The starting design was a 114-residue nanobody modelled against a pectinesterase inhibitor domain-containing protein from Apioideae. All structures and binding changes described here were computed, and none was measured experimentally.

Target sequence: MASNMYQHLARVWLVMAMIGLFASATEAFGNNRFCKTSDYKQICNLMVKDANNWHDATRNAIQSSIDVAVTLQKMTPTLDKALGRLPGNSKDSTTSTCKETFDNTVDDLKQCLKFLDNNDTASLNIHLSAATSVTDCQDAFQESGAELPPRVAKITEELSKYVSNCLAVSEQT

Starting nanobody: QVQLQESGGGLVQAGGSLRLSCAASGSTKIFVVMGWYRQAPGKQREFVAISLIASNFYAGSVKGRFTISRDNAKNTVYLQMNSLEPEDTAVYYCNVLNGSSEYWGQGTQVTVSA

In silico complex, binder last:
């Protein structure tokens, strides 16, 4: 009886040790406390990196979002090909909406860094909330009847999760 | 100052495989946007693949044959290239964004013989 129990405990200990090693390797950026209320915790932990204070966690989350938003901004020219069969005024309206959406998202997120540096948390939260409008380009494509290129749609979806994480992190004062 | 070093290029026969690596140094530990581009002789540089934290994206010409992956602990991005064709012959460049600044490696040559 005692020997059986020790073998069971040893197996459990080995399994827990192996889980602990794999967990450490897969959780290189850990369970950051600033991600506690995030709906996308694994993404959030990578966005905040190794930050250990509110200011750095919020800065890192916003900067991560800017990098993705800039990627979308650079993809704006590829949208002309997707719209090539639309009437000219519908194509121009959709293209303008998408360019404006991506430009405004980048600008709002960059302003958030300035508000953070100035400790203006009210303006920070307003501009983070405004950046949730990143989906307006997808809506314009749906209204035009054209299909948003799947790559742009997926990057937009991921960026929306990043902005949600910025709000979650910023609220952990 | 971010520095990128590509490796893993070489000569391979059509249908073969190569794995490219790009190691980043001189910066923070993780890059959110990492990618691969290529430039064939006499052509403009073209998009191959990008990796975000949760998603990967490919040019249509390589989709299903190439796989981008990343190891955030090593600050490294990989490009697994399978079913290589002569049209894949190019210099392959690693690209990352950091603080909205864009960084490029020096490139690694991939040559696919018929």
């Amino acid at each position: 009886m005692a020997s059986n129990m020790y073998q069971h405990l040893a197996r459990v200990w080995l399994v827990m040790a192996m889980i602990g090693l794999f967990a450490s390797a897969t959780e290189a950026f850990g369970n950051n406390r600033f991600c506690k209320t995030s709906d996308y915790k694994q993404i959030c932990n990578l966005m905040v990196k190794d930050a250990n204070n509110w200011h750095d966690a919020t800065r890192n989350a916003i900067q991560s979002s800017i990098d993705v938003a800039v990627t979308l901004q650079k993809m704006t020219p590829t949208l002309d090909k997707a719209l090539g069969r639309l009437p000219g005024n519908s194509k121009d309206s959709t293209t303008s909406t998408c360019k404006e959406t991506f430009d405004n998202t980048v600008d709002d997120l960059k302003q958030c860094l300035k508000f953070l540096d100035n400790n203006d948390t009210a303006s920070l939260n307003i501009h983070l909330s405004a950046a949730t409008s990143v989906t307006d380009c997808q809506d314009a494509f749906q209204e035009s009847g054209a299909e948003l290129p799947p790559r742009v749609a997926k990057i937009t979806e991921e960026l929306s999760k990043y902005v949600s994480n910025c709000l979650a992190v910023s609220e952990q004062t | 100052q971010v520095q990128l070093q590509e490796s893993g290029g070489g000569l391979v026969q059509a249908g073969g495989s190569l794995r490219l690596s790009c190691a980043a140094s001189g910066s923070t530990k993780i890059f959110v946007v990492m990618g691969w581009y290529r430039q064939a002789p006499g052509k403009q540089r073209e998009f191959v693949a990008i990796s975000l934290i949760a998603s990967n994206f490919y040019a249509g010409s390589v989709k299903g044959r190439f796989t981008i992956s990343r190891d955030n602990a090593k600050n490294t991005v990989y490009l697994q290239m399978n079913s290589l064709e002569p049209e894949d012959t190019a210099v392959y460049y690693c690209n990352v964004l950091n603080g909205s600044s864009e960084y490029w490696g020096q490139g690694t040559q991939v040559t696919v013989s018929a």

Residues are numbered sequentially along each chain, without an antibody numbering scheme. The nanobody sat on a largely helical face of the target. In CDR1, Ile30 touched target Phe29, Leu46 and Lys49, while Val32 and Val33 covered target Ser64, Asp67, Val68 and Tyr162. CDR2 residues Leu52, Ile53, Ala54, Ser55 and Phe57 lay along the target helix running from Arg151 to Tyr162, with several hydrogen bonds converging on its Glu158. Framework Phe47 also met target Arg151. In CDR3, Leu97 rested on target Asp67, and Glu102 formed a salt bridge with target Lys74.

Round 1 introduced Lys29Ser in CDR1 and left the ranking essentially unchanged. The lysine had only grazed target Asp50, and the serine grazed target Lys49 instead. A few CDR2 contacts disappeared without evident cost. The position appeared to contribute little in this design, and the starting sequence remained the current lead.

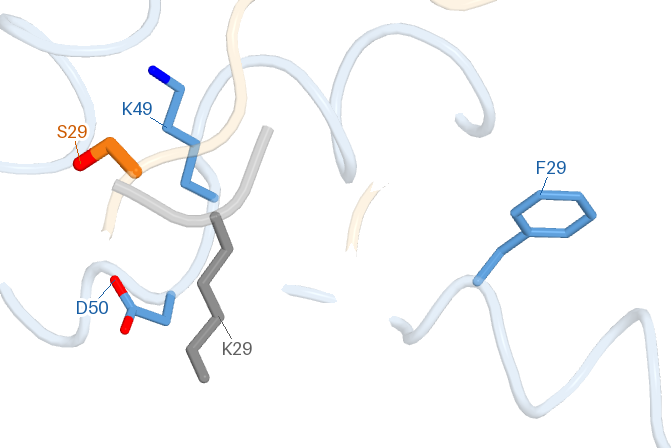
Lys29Ser near target Phe29, Lys49 and Asp50, with the old side chain in gray, the new one in orange and target residues in blue. Here and below, any dashes link polar atoms that lie close in one sampled model; the text goes by what most predictions agree on, which may be fewer bonds.

Round 2 combined Leu52Phe and Ser55Val in CDR2, giving a far poorer predicted binder. Leu52 had rested against target Val68, Ile155 and Glu158, and Ser55 had hydrogen-bonded to Glu158. The variant could not be placed reliably on the target. Crowding by the ring or loss of the hydroxyl could have been responsible, but the two were not separated.

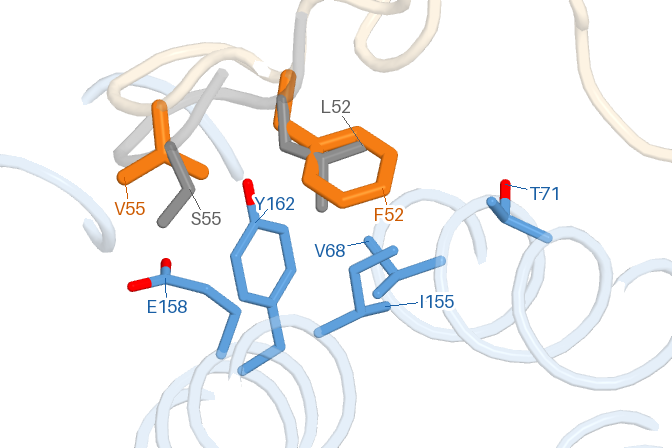
Leu52Phe and Ser55Val with target Val68, Thr71, Ile155, Glu158 and Tyr162.

With Ile53Asp in round 3, predicted affinity decreased sharply. The isoleucine had contacted target Leu46 and Tyr162 while its backbone bonded to Glu158 and Tyr162. No dependable binding mode emerged for the aspartate, whose charge was probably ill suited to a hydrophobic patch beside an acidic residue.

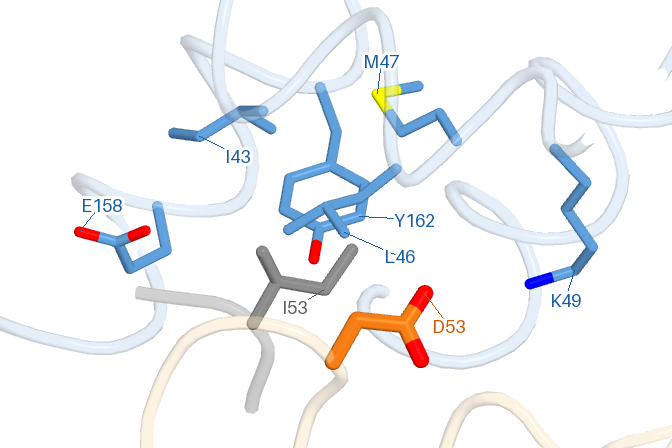
Ile53Asp with target Ile43, Leu46, Met47, Lys49, Glu158 and Tyr162.

Round 4 tested Leu97Asn in CDR3, which ranked worse. The leucine had lain against target Asp67, whereas the asparagine only brushed target Leu21 and Gln42 in a different binding orientation. The leucine's nonpolar bulk may have helped to seat CDR3. The starting design was retained.

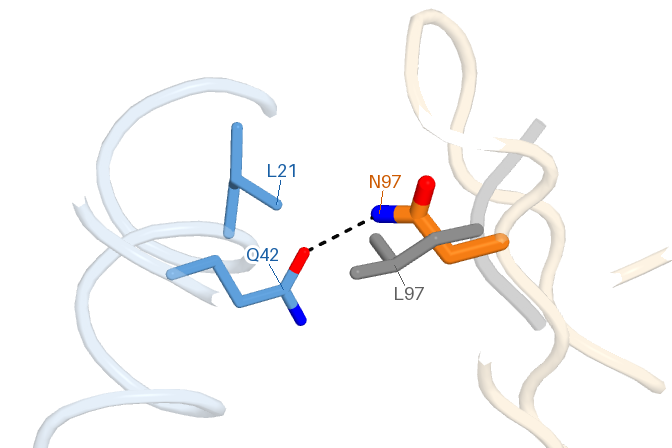
Leu97Asn near target Leu21 and Gln42, with the old binder overlaid on the new pose.

In round 5, Val32Thr and Phe57Tyr together improved the modelled interface. Each introduced a hydroxyl with little change in shape. Thr32 kept the valine's packing on target Ser64 and Tyr162 and added a hydrogen bond to Ser64. Tyr57 kept the ring against target Arg151, Lys154 and Ile155 and added a hydrogen bond to Glu158. Elsewhere, binder Asn95 gained a bond to target Lys74, while Ile53 lost its packing on target Tyr162 and Ala54 its backbone bond to Glu158. This round could not apportion the benefit, and the double mutant became the current lead.

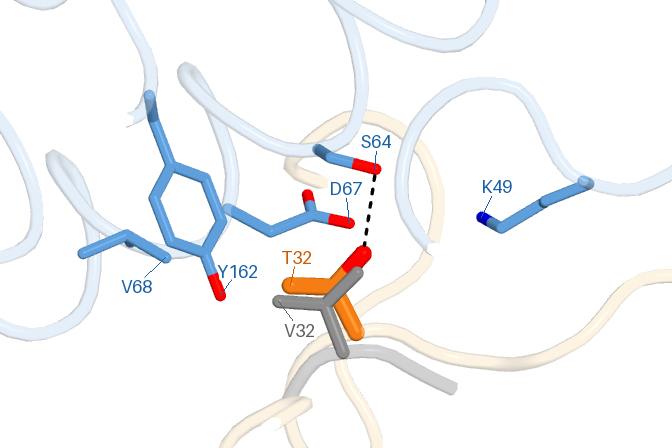
Val32Thr with target Lys49, Ser64, Asp67, Val68 and Tyr162.

Ser55Ala, in round 6, ranked far below the new lead. Removing the hydroxyl eliminated the hydrogen bond to target Glu158, which the alanine scarcely reached. Binder Tyr57 and Tyr58 also lost contacts with target Arg151, and extra CDR3 packing did not compensate. The serine's bond therefore appeared to help anchor CDR2.

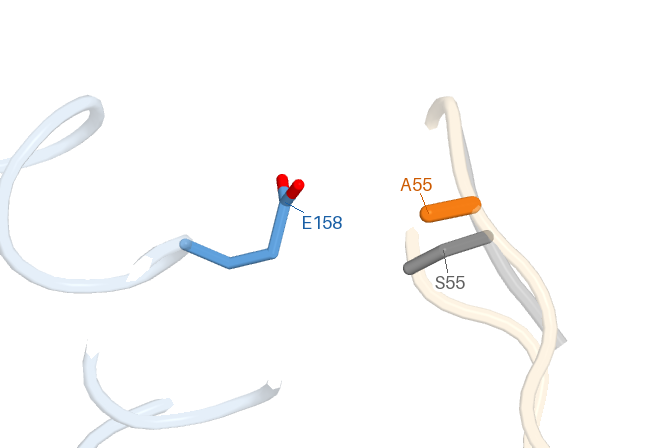
Ser55Ala beside target Glu158.

Round 7 placed Ser55His at the same position, and predicted affinity decreased, though less than with alanine. Histidine preserved a hydrogen bond to target Glu158 and also packed against it. Some contacts formed elsewhere, but binder Ile53 lost target Met47. The position seemed to favor a hydrogen-bond donor, preferably a small one. Ser55 was kept.

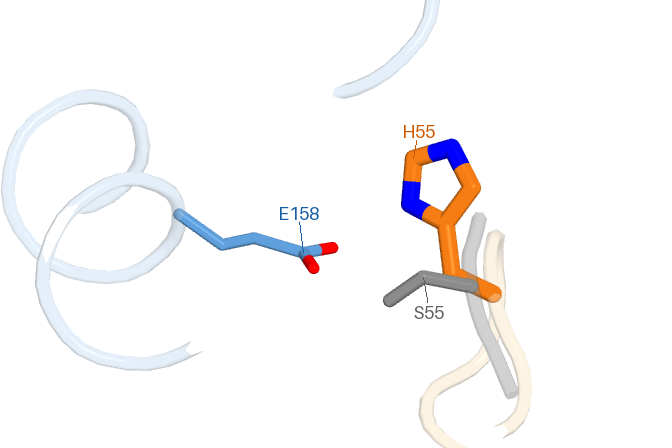
Ser55His beside target Glu158.

The modelled interface deteriorated greatly with Tyr57Arg in round 8. The tyrosine's contacts with target Arg151, Lys154, Ile155 and Glu158 were gone. In a different orientation, the arginine bonded to target Ser129, lay on Leu167 and paired with Glu171. A positive charge was plausibly unwelcome beside target Arg151 and Lys154, and the new salt bridge did not rescue the design.

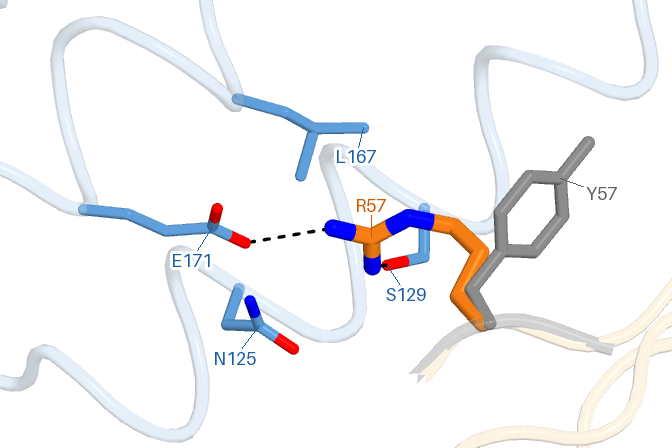
Tyr57Arg near target Asn125, Ser129, Leu167 and Glu171, with the old binder overlaid on the new pose.

Round 9 paired Tyr57Met with Ser100Arg in CDR3 and produced a much poorer predicted binder. Methionine still covered target Arg151, Lys154 and Ile155 but lacked the hydrogen bond to Glu158. Arg100 gave up the serine's backbone bond to target Asp67 and made only glancing contact with Lys110. Binder Tyr58 and Asn95 also lost hydrogen bonds, although Ile53 and Ala54 regained contacts. Either mutation could have caused the decline.

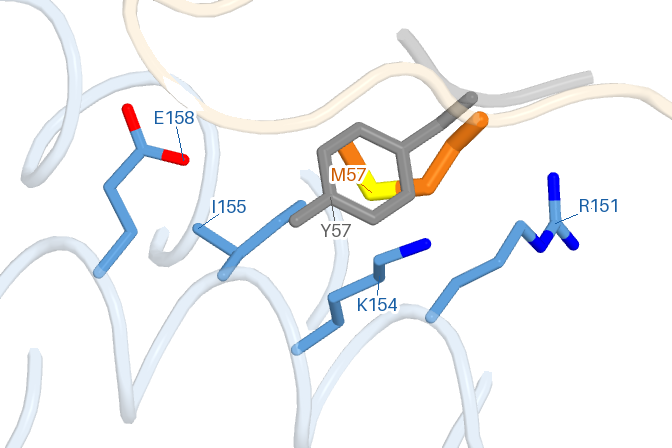
Tyr57Met with target Arg151, Lys154, Ile155 and Glu158.

Thr32Glu and Tyr57Ile, combined in round 10, ranked much worse. Glu32 still bonded to target Ser64, but it left Tyr162 and lay against Asp67, bringing two acids together. Ile57 retained the packing on target Arg151, Lys154 and Ile155 without bonding to Glu158. Backbone bonds from binder Ile30 and Tyr58 were lost as well. Repulsion and the missing tyrosine were both plausible causes, and the round 5 design remained the lead.

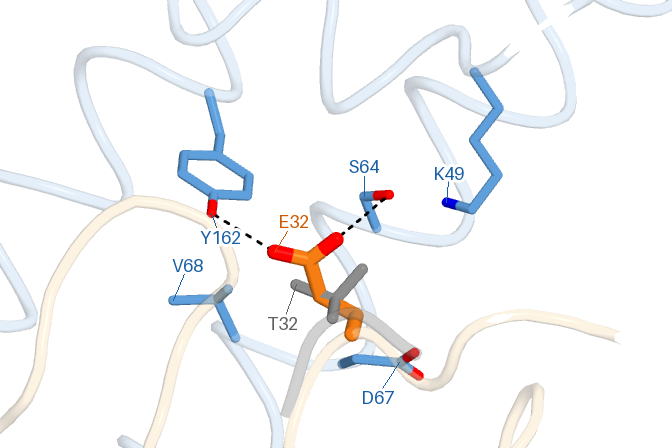
Thr32Glu with target Lys49, Ser64, Asp67, Val68 and Tyr162.

Round 11 introduced Ile53Leu, and predicted affinity increased. In the current lead, the isoleucine packed only against target Leu46 and Met47. Leucine kept both contacts and restored packing and a backbone hydrogen bond to target Tyr162. Because the two residues are isomers, the gain probably reflected shape, with leucine branching farther from the backbone. The mutation was carried forward.

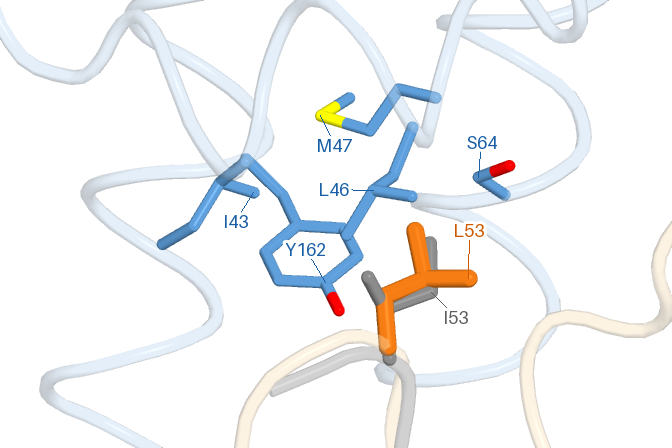
Ile53Leu with target Ile43, Leu46, Met47, Ser64 and Tyr162.

The reversion Thr32Val in round 12 gave a far poorer predicted binder. In the current lead, Thr32 hydrogen-bonded to target Lys49 and Ser64 and packed on Ser64, Asp67 and Tyr162. Valine lost both bonds and the Tyr162 contact, and binder Lys63 came close to the like-charged target Lys154. Since valine and threonine are nearly the same shape, this single mutation pointed to the hydroxyl as an important contributor.

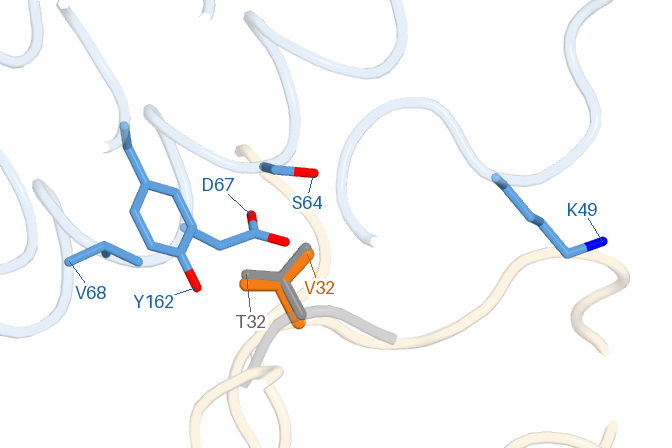
Thr32Val with target Lys49, Ser64, Asp67, Val68 and Tyr162.

In round 13, Ile30Phe and Leu53His caused the modelled interface to deteriorate markedly. Phe30 kept the backbone bond to target Lys49 but no longer packed against it. His53 still contacted target Leu46, Met47 and Tyr162, and hydrogen-bonded to Tyr162 through its side chain instead of its backbone. However, binder Ser55 and Tyr57 both lost their bonds to target Glu158, and Val33 lost target Val68. One or both rings may have displaced the neighboring residues.

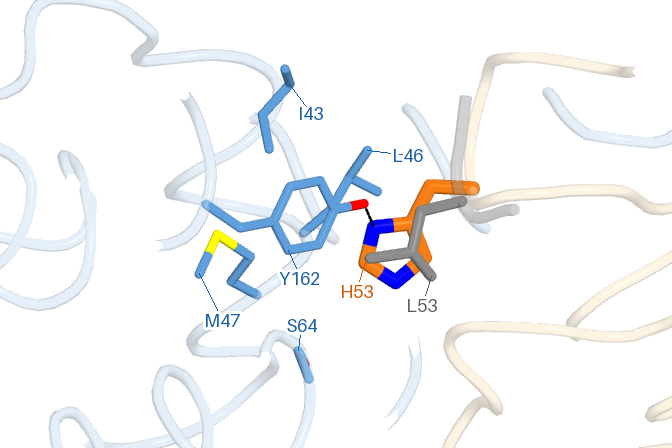
Leu53His with target Ile43, Leu46, Met47, Ser64 and Tyr162.

Round 14 tested Glu102Gln in CDR3, and predicted affinity fell steeply. The salt bridge to target Lys74 disappeared and the nanobody shifted, leaving the glutamine bonded to the backbone of target Phe22 and resting on Ala23 and Ser24. CDR2 also lost contacts with target Tyr162 and Arg151. With side-chain size almost unchanged, the negative charge appeared to be what helped hold the orientation.

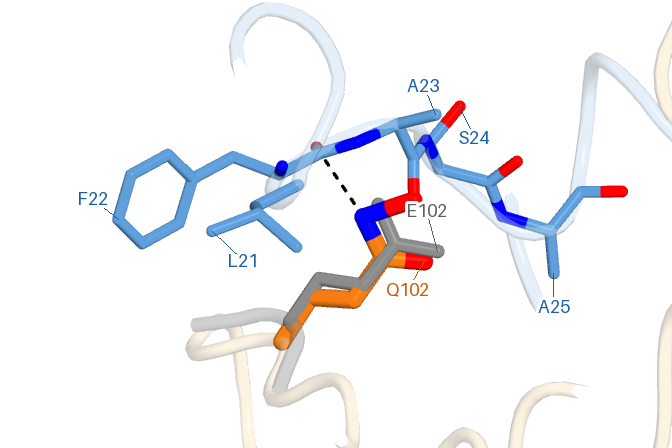
Glu102Gln near target Leu21 through Ala25, with the old binder overlaid on the new pose.

Leu53Val ranked worse in round 15. The shorter side chain reached only target Leu46, losing the contacts with Met47 and Tyr162, including the backbone bond. A new backbone bond from binder Ser100 to target Asp67 did not offset this. Hydrophobicity alone seemed insufficient without leucine's reach, and the round 11 design stayed in the lead.

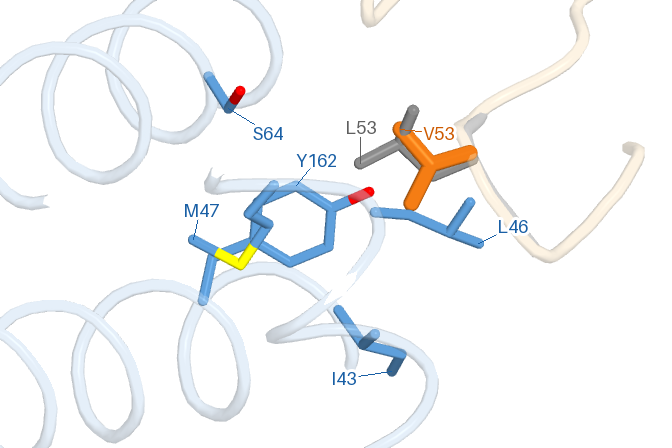
Leu53Val with target Ile43, Leu46, Met47, Ser64 and Tyr162.

With Ser100Gly in round 16, the modelled interface improved. The serine had no consistent target contact in the current lead, whereas glycine formed a backbone hydrogen bond to target Asp67. Binder Lys29 also gained a bond to target Asn60, and Glu102 packed against target Lys74. Glycine's flexibility and lack of a side chain may have let CDR3 settle closer to the helix. The mutation was retained.

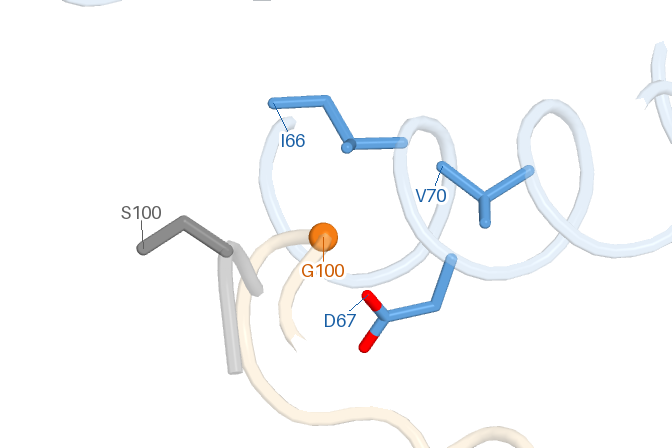
Ser100Gly with target Ile66, Asp67 and Val70.

The best design overall carried Val32Thr, Ile53Leu, Phe57Tyr and Ser100Gly. It ranked far better than the starting nanobody, and its interface was predicted with confidence.

Final nanobody: QVQLQESGGGLVQAGGSLRLSCAASGSTKIFTVMGWYRQAPGKQREFVAISLLASNYYAGSVKGRFTISRDNAKNTVYLQMNSLEPEDTAVYYCNVLNGGSEYWGQGTQVTVSA

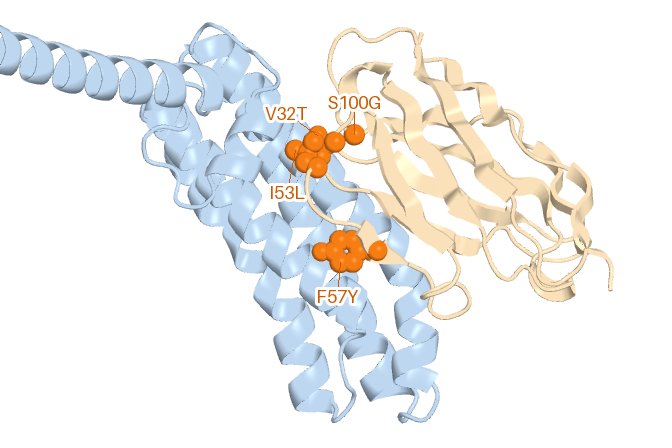
The final complex, with the target in pale blue, the binder in pale orange and side chains that differ from the start as orange spheres.

Overall, the predictions favored close packing combined with well-placed hydroxyls. On the binder, they preferred threonine at 32 to bond with target Lys49 and Ser64, and a small donor such as serine at 55 for target Glu158. Tyrosine at 57 reached that same glutamate while covering target Arg151, Lys154 and Ile155. Leucine at 53 best fitted the patch formed by target Leu46, Met47 and Tyr162. In CDR3, the predictions favored leucine at 97 against target Asp67, Val70 and Thr71, glycine at 100 for a backbone approach to Asp67, and a negative charge at 102 opposite target Lys74. They disfavored removing the hydroxyl at 32 or 55, shortening or charging residue 53, placing arginine at 57 or asparagine at 97, and neutralizing Glu102. Aromatic rings at 30, 52 and 53 and an acid at 32 also appeared in poorly ranked designs, although each was tested only alongside another mutation.